Scientist: The target is DUF2059 domain-containing protein, from Chthoniobacterales bacterium: MKNYIAGFALLCSLLVAQAAPPSDQSIEKMLQVMQVQKMLDQIITQMDSAMQAGLPQGLQGQTLTPAQKAKLTDFQSKLSGTIKDELSLAKTKDIYVQVYRETFTQDEINSIIAFYSSPAGKAMVEKVPLAMQKASSLMQARMGPMTQKVQAMTEEFQKEMAKTK
The starting minibinder is: MFLKLFFMGFIIKIMERIVKTLRKALRKRRDDGDDDDDDDEDDRIIVNAVKGFVKELSRQPKEQAALFSAL

Backbone model:
Amino acid sequence: MKNYIAGFALLCSLLVAQAAPPSDQSIEKMLQVMQVQKMLDQIITQMDSAMQAGLPQGLQGQTLTPAQKAKLTDFQSKLSGTIKDELSLAKTKDIYVQVYRETFTQDEINSIIAFYSSPAGKAMVEKVPLAMQKASSLMQARMGPMTQKVQAMTEEFQKEMAKTK
Amino acid sequence: MFLKLFFMGFIIKIMERIVKTLRKALRKRRDDGDDDDDDDEDDRIIVNAVKGFVKELSRQPKEQAALFSAL
């Protein structure tokens, strides 16, 4: 009687301990092994590339004076710097810690840390960004035919709307 | 992957807010009768550049989501 009561109480205590909310320190460790700083750096690179590609589209071929170019360059530099600073790990870490604390258990955080510390997890962190770049390049090669088709559909729609007036 | 798409969503939302704020500033300047054509053109250039940036930034996550859904 006494021995299995003590064993049950110990087992129940272990079950409650496993359900405890995750510590902030364990979440910070998880962010480190996931290489969140490297991921943010890649997002900033993608943002800068989108700015270079998007500028000609927004201007629609408008010629800028040297003074207008200087103002635009200054604005873009300040904008890029502000976004990089405001989304830096130093300024956003408390948000990530709060989200993971409220979403995951300590056991799940521990399992995530173990995965990203494993050879498979390290390979994913290193290679998934490269695979996404390759996939994006292959997808861009398919965009021309789709754009051409959509443009033809739009021109036909505009013709039909003009007929209804 | 997931976390990357999540952060890109935040950046896009911030950029949309910037465009909205700049449009409000242009409307207010016009309503107040500030009719300096050089200032209006420079502000219009910036708004159009940011809109081009937002459009291009939004394209990449849509393409990645479409590819993922096809698998």
């Amino acid at each position: 009687m006494k021995n299995y009561i003590a064993g049950f109480a110990l087992l129940c205590s272990l079950l409650v301990a496993q359900a405890a909310p995750p510590s902030d320190q364990s979440i910070e460790k998880m962010l480190q092994v996931m290489q969140v700083q490297k991921m943010l750096d890649q997002i900033i690179t993608q943002m800068d590339s989108a700015m270079q590609a998007g500028l000609p589209q927004g201007l629609q071929g408008q010629t800028l004076t040297p003074a207008q170019k200087a103002k635009l360059t200054d604005f873009q530099s300040k904008l890029s710097g502000t976004i990089k600073d405001e989304l830096s790990l130093a300024k956003t870490k408390d948000i990530y810690v709060q989200v993971y604390r409220e979403t995951f258990t300590q056991d799940e955080i521990n399992s995530i840390i173990a995965f990203y510390s494993s050879p498979a997890g390290k390979a994913m962190v290193e290679k998934v960004p490269l695979a996404m770049q390759k996939a994006s390049s292959l997808m861009q090669a398919r965009m021309g035919p789709m754009t051409q088709k959509v443009q033809a559909m739009t021109e036909e729609f505009q013709k039909e709307m003009a007929k209804t007036k | 992957m997931f976390l990357k798409l999540f952060f890109m969503g935040f950046i896009i939302k911030i950029m949309e807010r910037i465009v909205k704020t700049l449009r409000k500033a242009l409307r207010k300047r016009r309503d107040d009768g500030d009719d300096d054509d050089d200032d209006d053109e420079d502000d219009r250039i910036i708004v159009n550049a940011v809109k081009g940036f937002v459009k291009e930034l939004s394209r990449q996550p849509k393409e990645q989501a479409a590819l993922f859904s096809a698998l």
All structures and binding outcomes discussed here are computed by a structure prediction model; no assay has measured any of them.
What happens with the variant M1→N/I45→V? Position 1 is in the loop that opens the binder, and 45 is in its second helix.

Colleague: It is inferior by the score, so the starting design remains the current lead. In that lead, the binder's M1 lies against the target's M132, and its I45 fills a greasy spot beside the target's L59, L64 and Q68. In the variant, neither new side chain is placed with confidence. A likely reason is lost nonpolar surface, since asparagine is polar and valine is smaller than isoleucine. The two mutations come together, so the blame can't be divided.

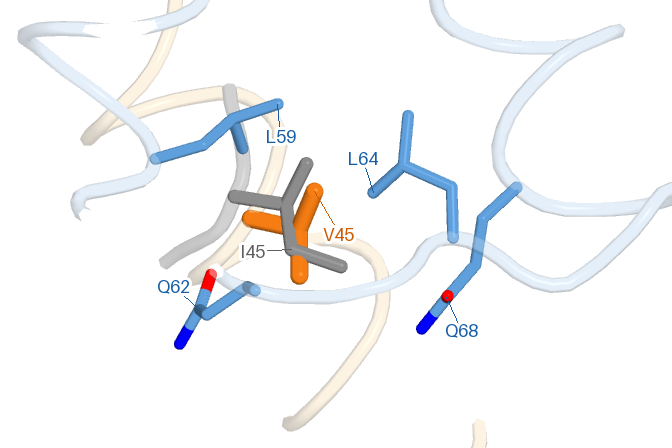
Close-up of I45→V near the target's L59, Q62, L64 and Q68, with the old side chain in gray, the new one in orange and the target's residues in blue. These views use one predicted model apiece and draw its polar contacts as dashes; the text counts only contacts that most of the models share.

Scientist: Next is F7→M, on the binder's first helix.

Colleague: There is no real change in predicted binding, and the lead stays as it is. F7 sits against the target's L40, I43 and Y96, and M7 touches the same three. Methionine is also large and nonpolar, which probably explains the tie. Small shifts elsewhere, some contacts gained and some lost, don't add up to a difference.

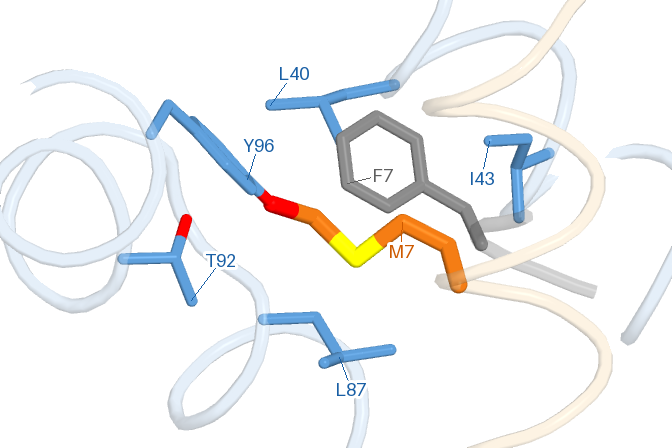
Close-up of F7→M near the target's L40, I43, L87, T92 and Y96.

Scientist: And I11→L/I45→S/N48→W? That is one position on the first helix and two on the second.

Colleague: This variant is predicted to diminish binding, and it is set aside. In the lead, I11 rests on the target's L87, I45 on L59, L64 and Q68, while N48 only grazes G58. None of the three replacements is confidently placed. Serine is small and polar, so it probably suits the greasy surroundings of position 45 poorly, but the three mutations can't be separated.

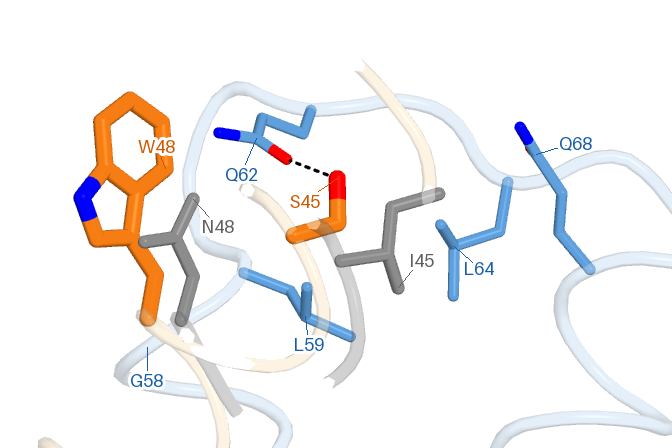
Close-up of I45→S and N48→W near the target's G58, L59, Q62, L64 and Q68.

Scientist: What does F53→I do, in the middle of the second helix?

Colleague: It scores level with the current lead, which is kept. F53 touches the target's M47, A50 and M51, whereas I53 keeps only M51. The binder's M15 picks up M47 in the variant, which may offset part of that loss, though M1 gives up M132.

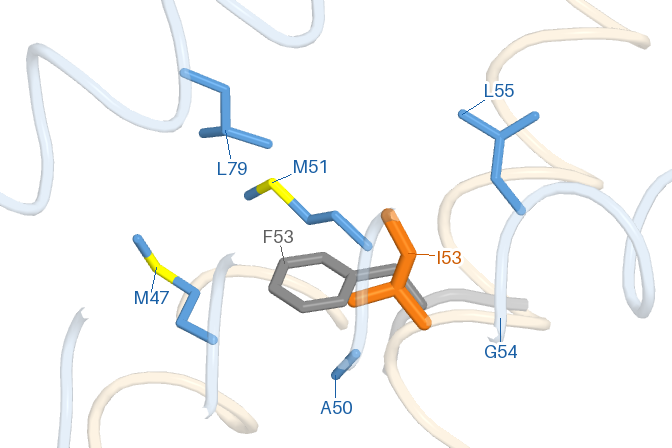
Close-up of F53→I near the target's M47, A50, M51, G54, L55 and L79.

Scientist: Then E56→Q, one turn further along that helix. The side chain hardly changes in size.

Colleague: Even so, the variant is inferior by the score, and the lead is unchanged. E56 lies along the target's A50 and A53, and Q56 has no reliable position there. The swap removes a negative charge, so the charge may matter. No charged partner shows up in the contacts, however, so they don't really explain the result.

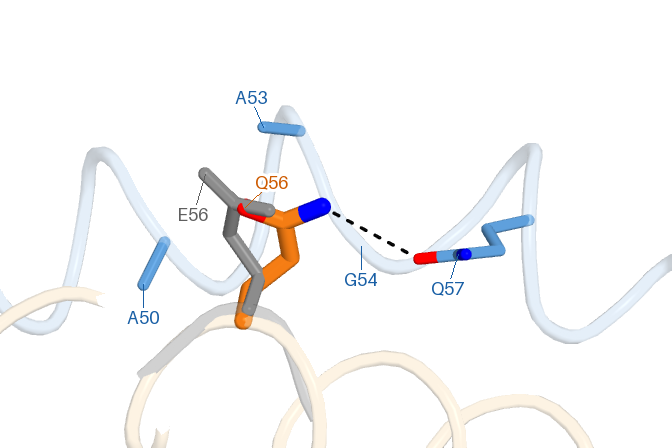
Close-up of E56→Q near the target's A50, A53, G54 and Q57.

Scientist: How about L22→I, towards the end of the first helix?

Colleague: Predicted binding is essentially unchanged, and the lead stays. Neither L22 nor I22 holds a steady contact with the target, and the two side chains are alike in size and greasiness. A tie is what one would expect.

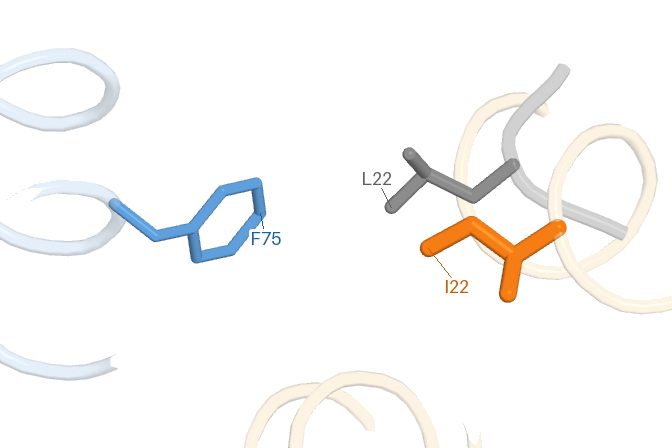
Close-up of L22→I near the target's F75.

Scientist: Back to position 7, this time with F7→I.

Colleague: It ranks about even with the current lead and isn't carried forward. I7 still meets the target's I43 and Y96 but gives up L40. As with methionine, a nonpolar side chain seems to be enough here. Nearby, the binder's K4 and M8 gain contacts with M39 and I43, while E41 loses its H-bond to Q68.

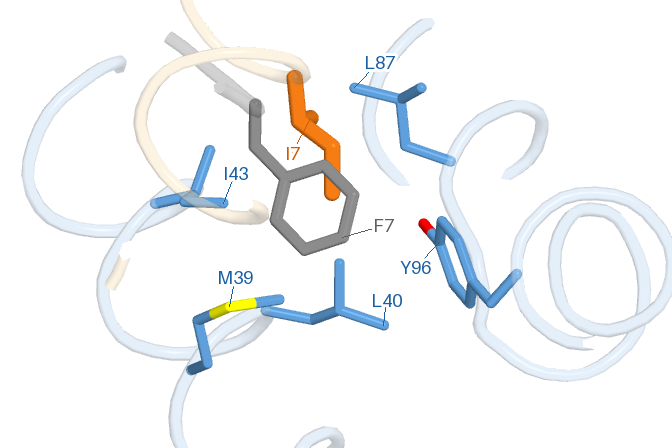
Close-up of F7→I near the target's M39, L40, I43, L87 and Y96.

Scientist: Position 53 again, now F53→Y.

Colleague: This variant is superior by the score and becomes the current lead. F53 makes only nonpolar contacts, with the target's M47, A50 and M51. Y53 keeps M51, adds L55 and Q76, and forms an H-bond to Q76. The ring is retained and a hydroxyl is added, so the likely gain is a polar partner at no cost in aromatic surface. The binder's M15 also shifts, from the target's L79 and I83 to M47 and M51.

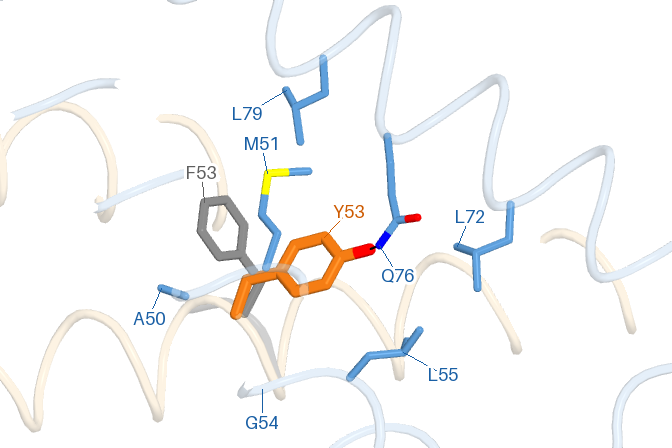
Close-up of F53→Y near the target's A50, M51, G54, L55, L72, Q76 and L79.

Scientist: With Y53 in place, what about L57→F/Q60→R, both further along the second helix?

Colleague: It is predicted to diminish binding, so the Y53 design stays in the lead. That is surprising from the contacts alone. L57 touches only the target's A50, while F57 reaches Q46, M47 and A50. Q60 merely brushes the target, while R60 forms H-bonds to S49 and to the backbone of Q46. Elsewhere, K4 loses its H-bond to Q46 and M15 loses M51, but nothing here clearly explains the drop or says which mutation causes it.

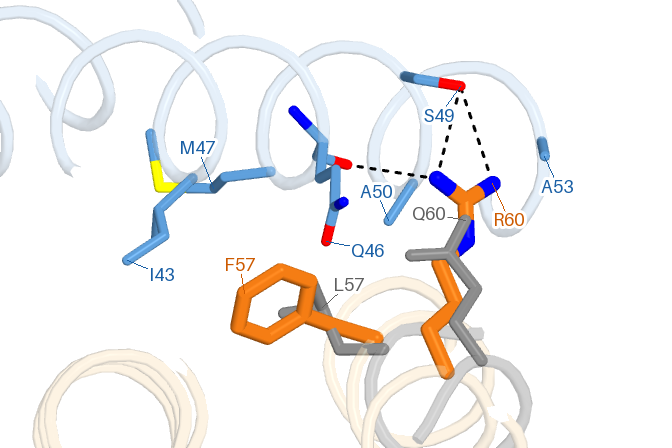
Close-up of L57→F and Q60→R near the target's I43, Q46, M47, S49, A50 and A53.

Scientist: Now L57→F paired with a different partner: M15→F/L57→F.

Colleague: This one is superior by the score, and both mutations are carried forward. F57 again spreads over the target's Q46, M47 and A50. On the first helix, M15 touches M47 and M51, while F15 touches M47 and L79. Two aromatic rings on a largely nonpolar surface are a plausible source of the gain, but neither can claim it alone. F57 evidently depends on its company, since it was also present in the weaker variant before.

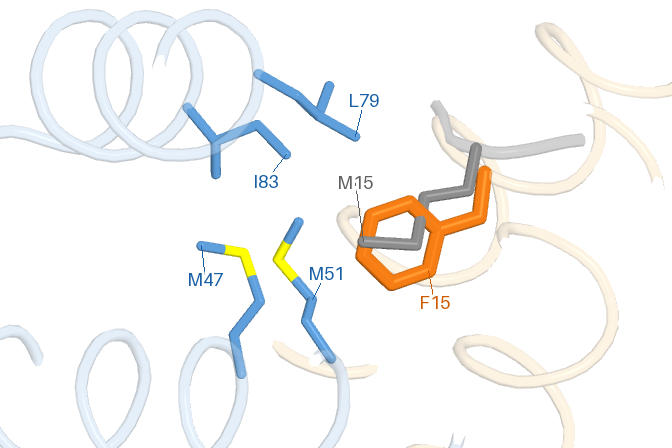
Close-up of M15→F near the target's M47, M51, L79 and I83.

Scientist: Does F7→I behave any differently in this new lead?

Colleague: Yes, here it is predicted to boost binding, and I7 joins the lead. F7 now touches only the target's L87 and Y96, while I7 meets L40, I43 and Y96. The smaller side chain may fit better now that the neighbouring contacts have shifted. The same mutation was neutral before, so its value depends on the background.

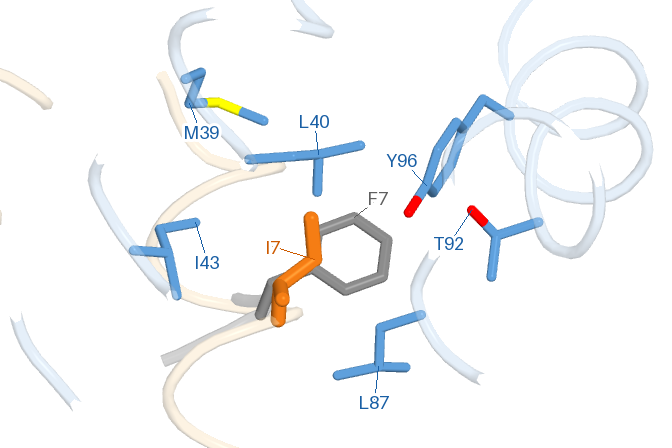
Close-up of F7→I near the target's M39, L40, I43, L87, T92 and Y96.

Scientist: Next, E41→H, at the start of the second helix.

Colleague: It is inferior by the score, and E41 is kept. E41 only skims the target's Q62 and Q68, whereas H41 forms an H-bond to Q68. On contacts alone that looks like an improvement, so they don't account for the loss. One more H-bond is evidently no guarantee.

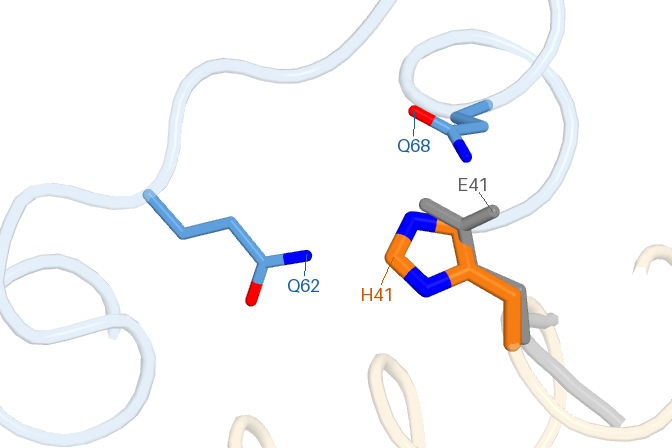
Close-up of E41→H near the target's Q62 and Q68.

Scientist: And F10→I/D42→Q/V50→T? The first is on helix one, the others on helix two.

Colleague: This variant is superior by the score and becomes the current lead, with all three mutations. I10 rests on the target's L87 just as F10 did. D42 has a salt bridge with K71; Q42 gives that up, but stays against K71 and forms an H-bond to the backbone of Q68. T50 only grazes F75, which V50 touched more fully. The new H-bond is the clearest gain, yet the three mutations arrive together and the credit stays shared.

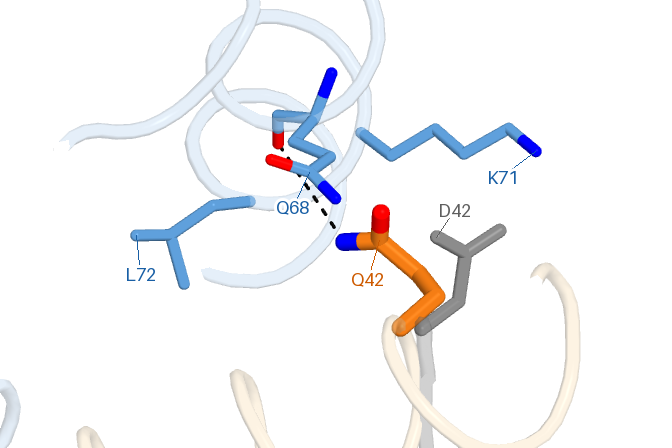
Close-up of D42→Q near the target's Q68, K71 and L72.

Scientist: What if position 42 goes back, in Q42→D/Q60→R?

Colleague: That is predicted to diminish binding, and Q42 stays. D42 recovers the salt bridge with the target's K71 but loses the H-bond to the backbone of Q68. R60 finds no steady contact, where Q60 had only a faint one with Q46. Perhaps the amide of glutamine suits this spot better than a charge, though R60 could share the blame.

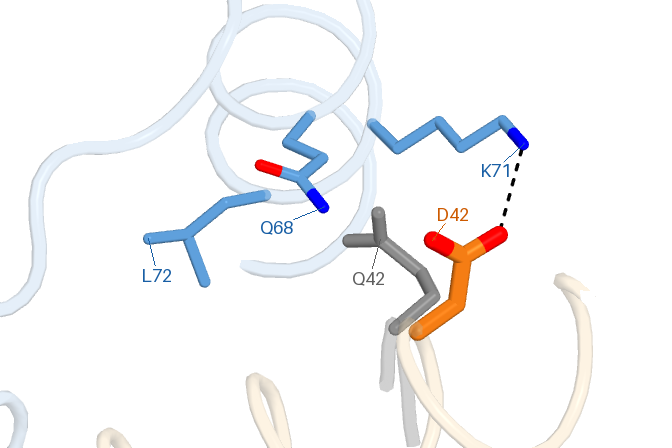
Close-up of Q42→D near the target's Q68, K71 and L72.

Scientist: At position 53, how does Y53→W compare?

Colleague: The two are about equal by the score, so Y53 stays. Y53 touches the target's M51 and Q76, with an H-bond to Q76. W53 swaps that for an H-bond to the backbone of M51 and reaches L72 and F75 as well. Both side chains combine an aromatic ring with a polar group, which may be why they tie.

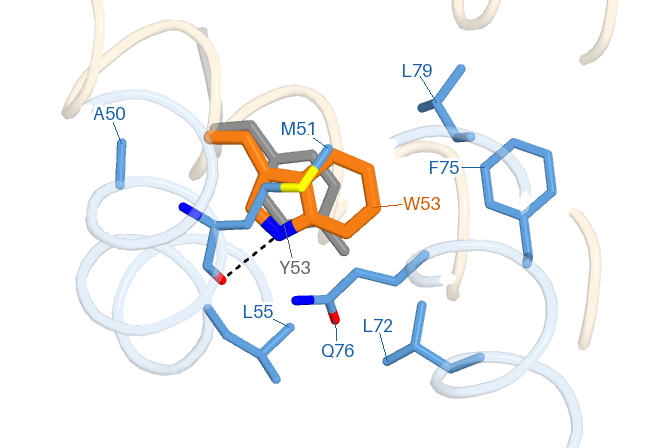
Close-up of Y53→W near the target's A50, M51, L55, L72, F75, Q76 and L79.

Scientist: Then K24→E/Y53→W/Q60→R, which adds a charge reversal late in the first helix.

Colleague: This variant is far inferior by the score, a large drop, and the lead is untouched. W53 makes the same contacts as it does alone, and R60 grazes the target's Q46 much as Q60 does. Neither K24 nor E24 has a steady contact. Q42, however, loses both its H-bond to the backbone of Q68 and its contact with K71. The contacts at the mutated positions don't explain so large a loss.

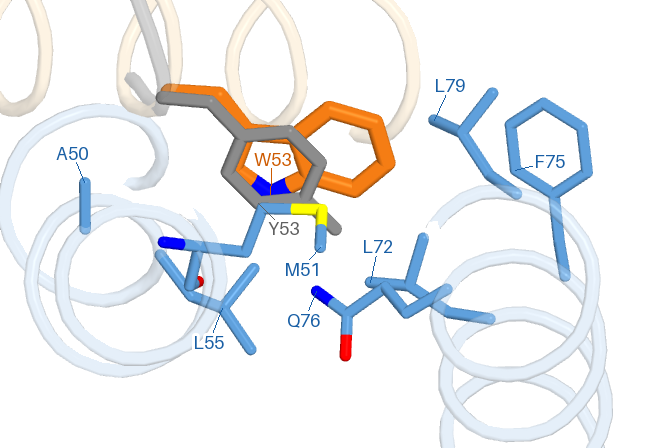
Close-up of Y53→W, from the variant with K24→E and Q60→R, near the target's A50, M51, L55, L72, F75, Q76 and L79.

Scientist: Does leaving K24 alone help? That would be Y53→W/Q60→R.

Colleague: Predicted binding is then on a par with the current lead, which is kept. W53 again has its H-bond to the backbone of M51 and lies against M51, F75 and Q76, while R60 has no steady contact. The comparison isolates K24→E as what turns a tie into a large loss. Swapping a positive charge for a negative one may be the cause, by a route the contacts don't show. It also suggests that R60 is tolerated, which shifts suspicion for the earlier Q42→D/Q60→R loss towards D42.

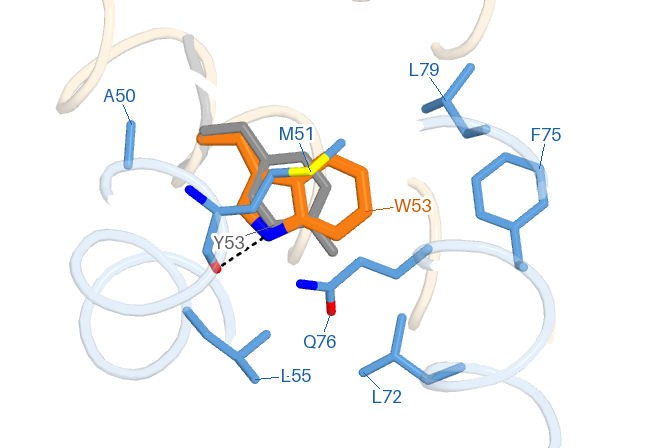
Close-up of Y53→W, from the variant with Q60→R, near the target's A50, M51, L55, L72, F75, Q76 and L79.

Scientist: And L3→M, near the start of the first helix?

Colleague: There is no meaningful difference by the score, and L3 remains. L3 lies against the target's V36, M39 and Y96. M3 keeps all three and adds L31 and Y100, but the extra reach brings no predicted benefit. Both side chains are nonpolar, which fits a tie.

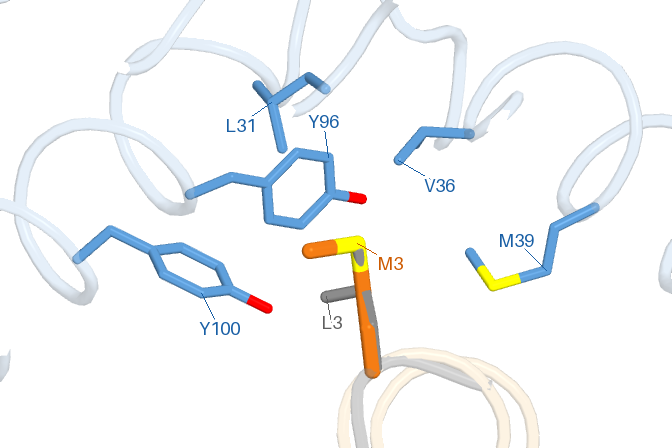
Close-up of L3→M near the target's L31, V36, M39, Y96 and Y100.

Scientist: So which design stands as the best overall?

Colleague: The one that took the lead with I10, Q42 and T50, which also carries I7, F15, Y53 and F57. It is predicted to bind far better than the starting design, and its modelled interface is confident. Its sequence is: MFLKLFIMGIIIKIFERIVKTLRKALRKRRDDGDDDDDDDEQDRIIVNATKGYVKEFSRQPKEQAALFSAL

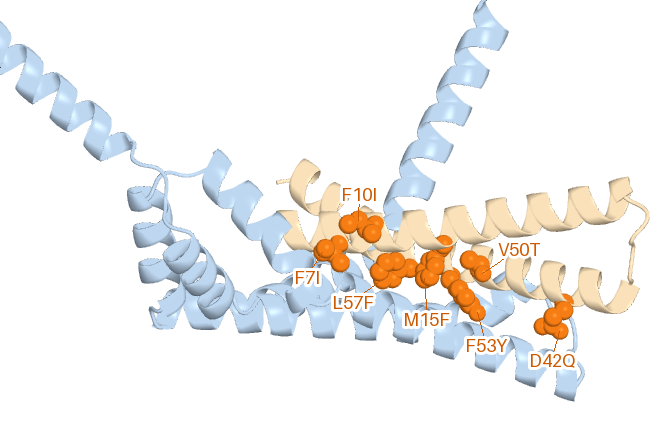
The whole final complex, with the target in pale blue, the binder in pale orange, and the side chains that differ from the start shown as orange spheres.

Scientist: What does this target want from a binder, then?

Colleague: The predictions favor a first helix with a continuous nonpolar face. L3, I7, I10, I11, I14, F15 and I18 lie along a greasy stretch of the target that includes V36, M39, L40, I43, M47, L79, I83, L87 and Y96. Position 7 accepts several nonpolar side chains, with isoleucine favored only once F15 and F57 are present. Position 3 takes leucine or methionine equally well.

On the second helix, position 53 does best with a ring that also carries a polar group: tyrosine outranks phenylalanine, tryptophan equals tyrosine, and isoleucine only matches phenylalanine. F57 covers Q46, M47 and A50, but its benefit appears only alongside F15. I45 is best left as a large nonpolar residue, since both variants that shrink it lose, though each carries other mutations. At position 42, glutamine looks better than aspartate, again with some doubt because other mutations came along.

As for what to avoid, the predictions disfavor replacing E41 with histidine or E56 with glutamine, and strongly disfavor a negative charge at position 24, even though it lies off the interface. Arginine at position 60 never brings a visible gain. More contacts don't reliably mean stronger predicted binding, so each mutation needs judging in the design that carries it.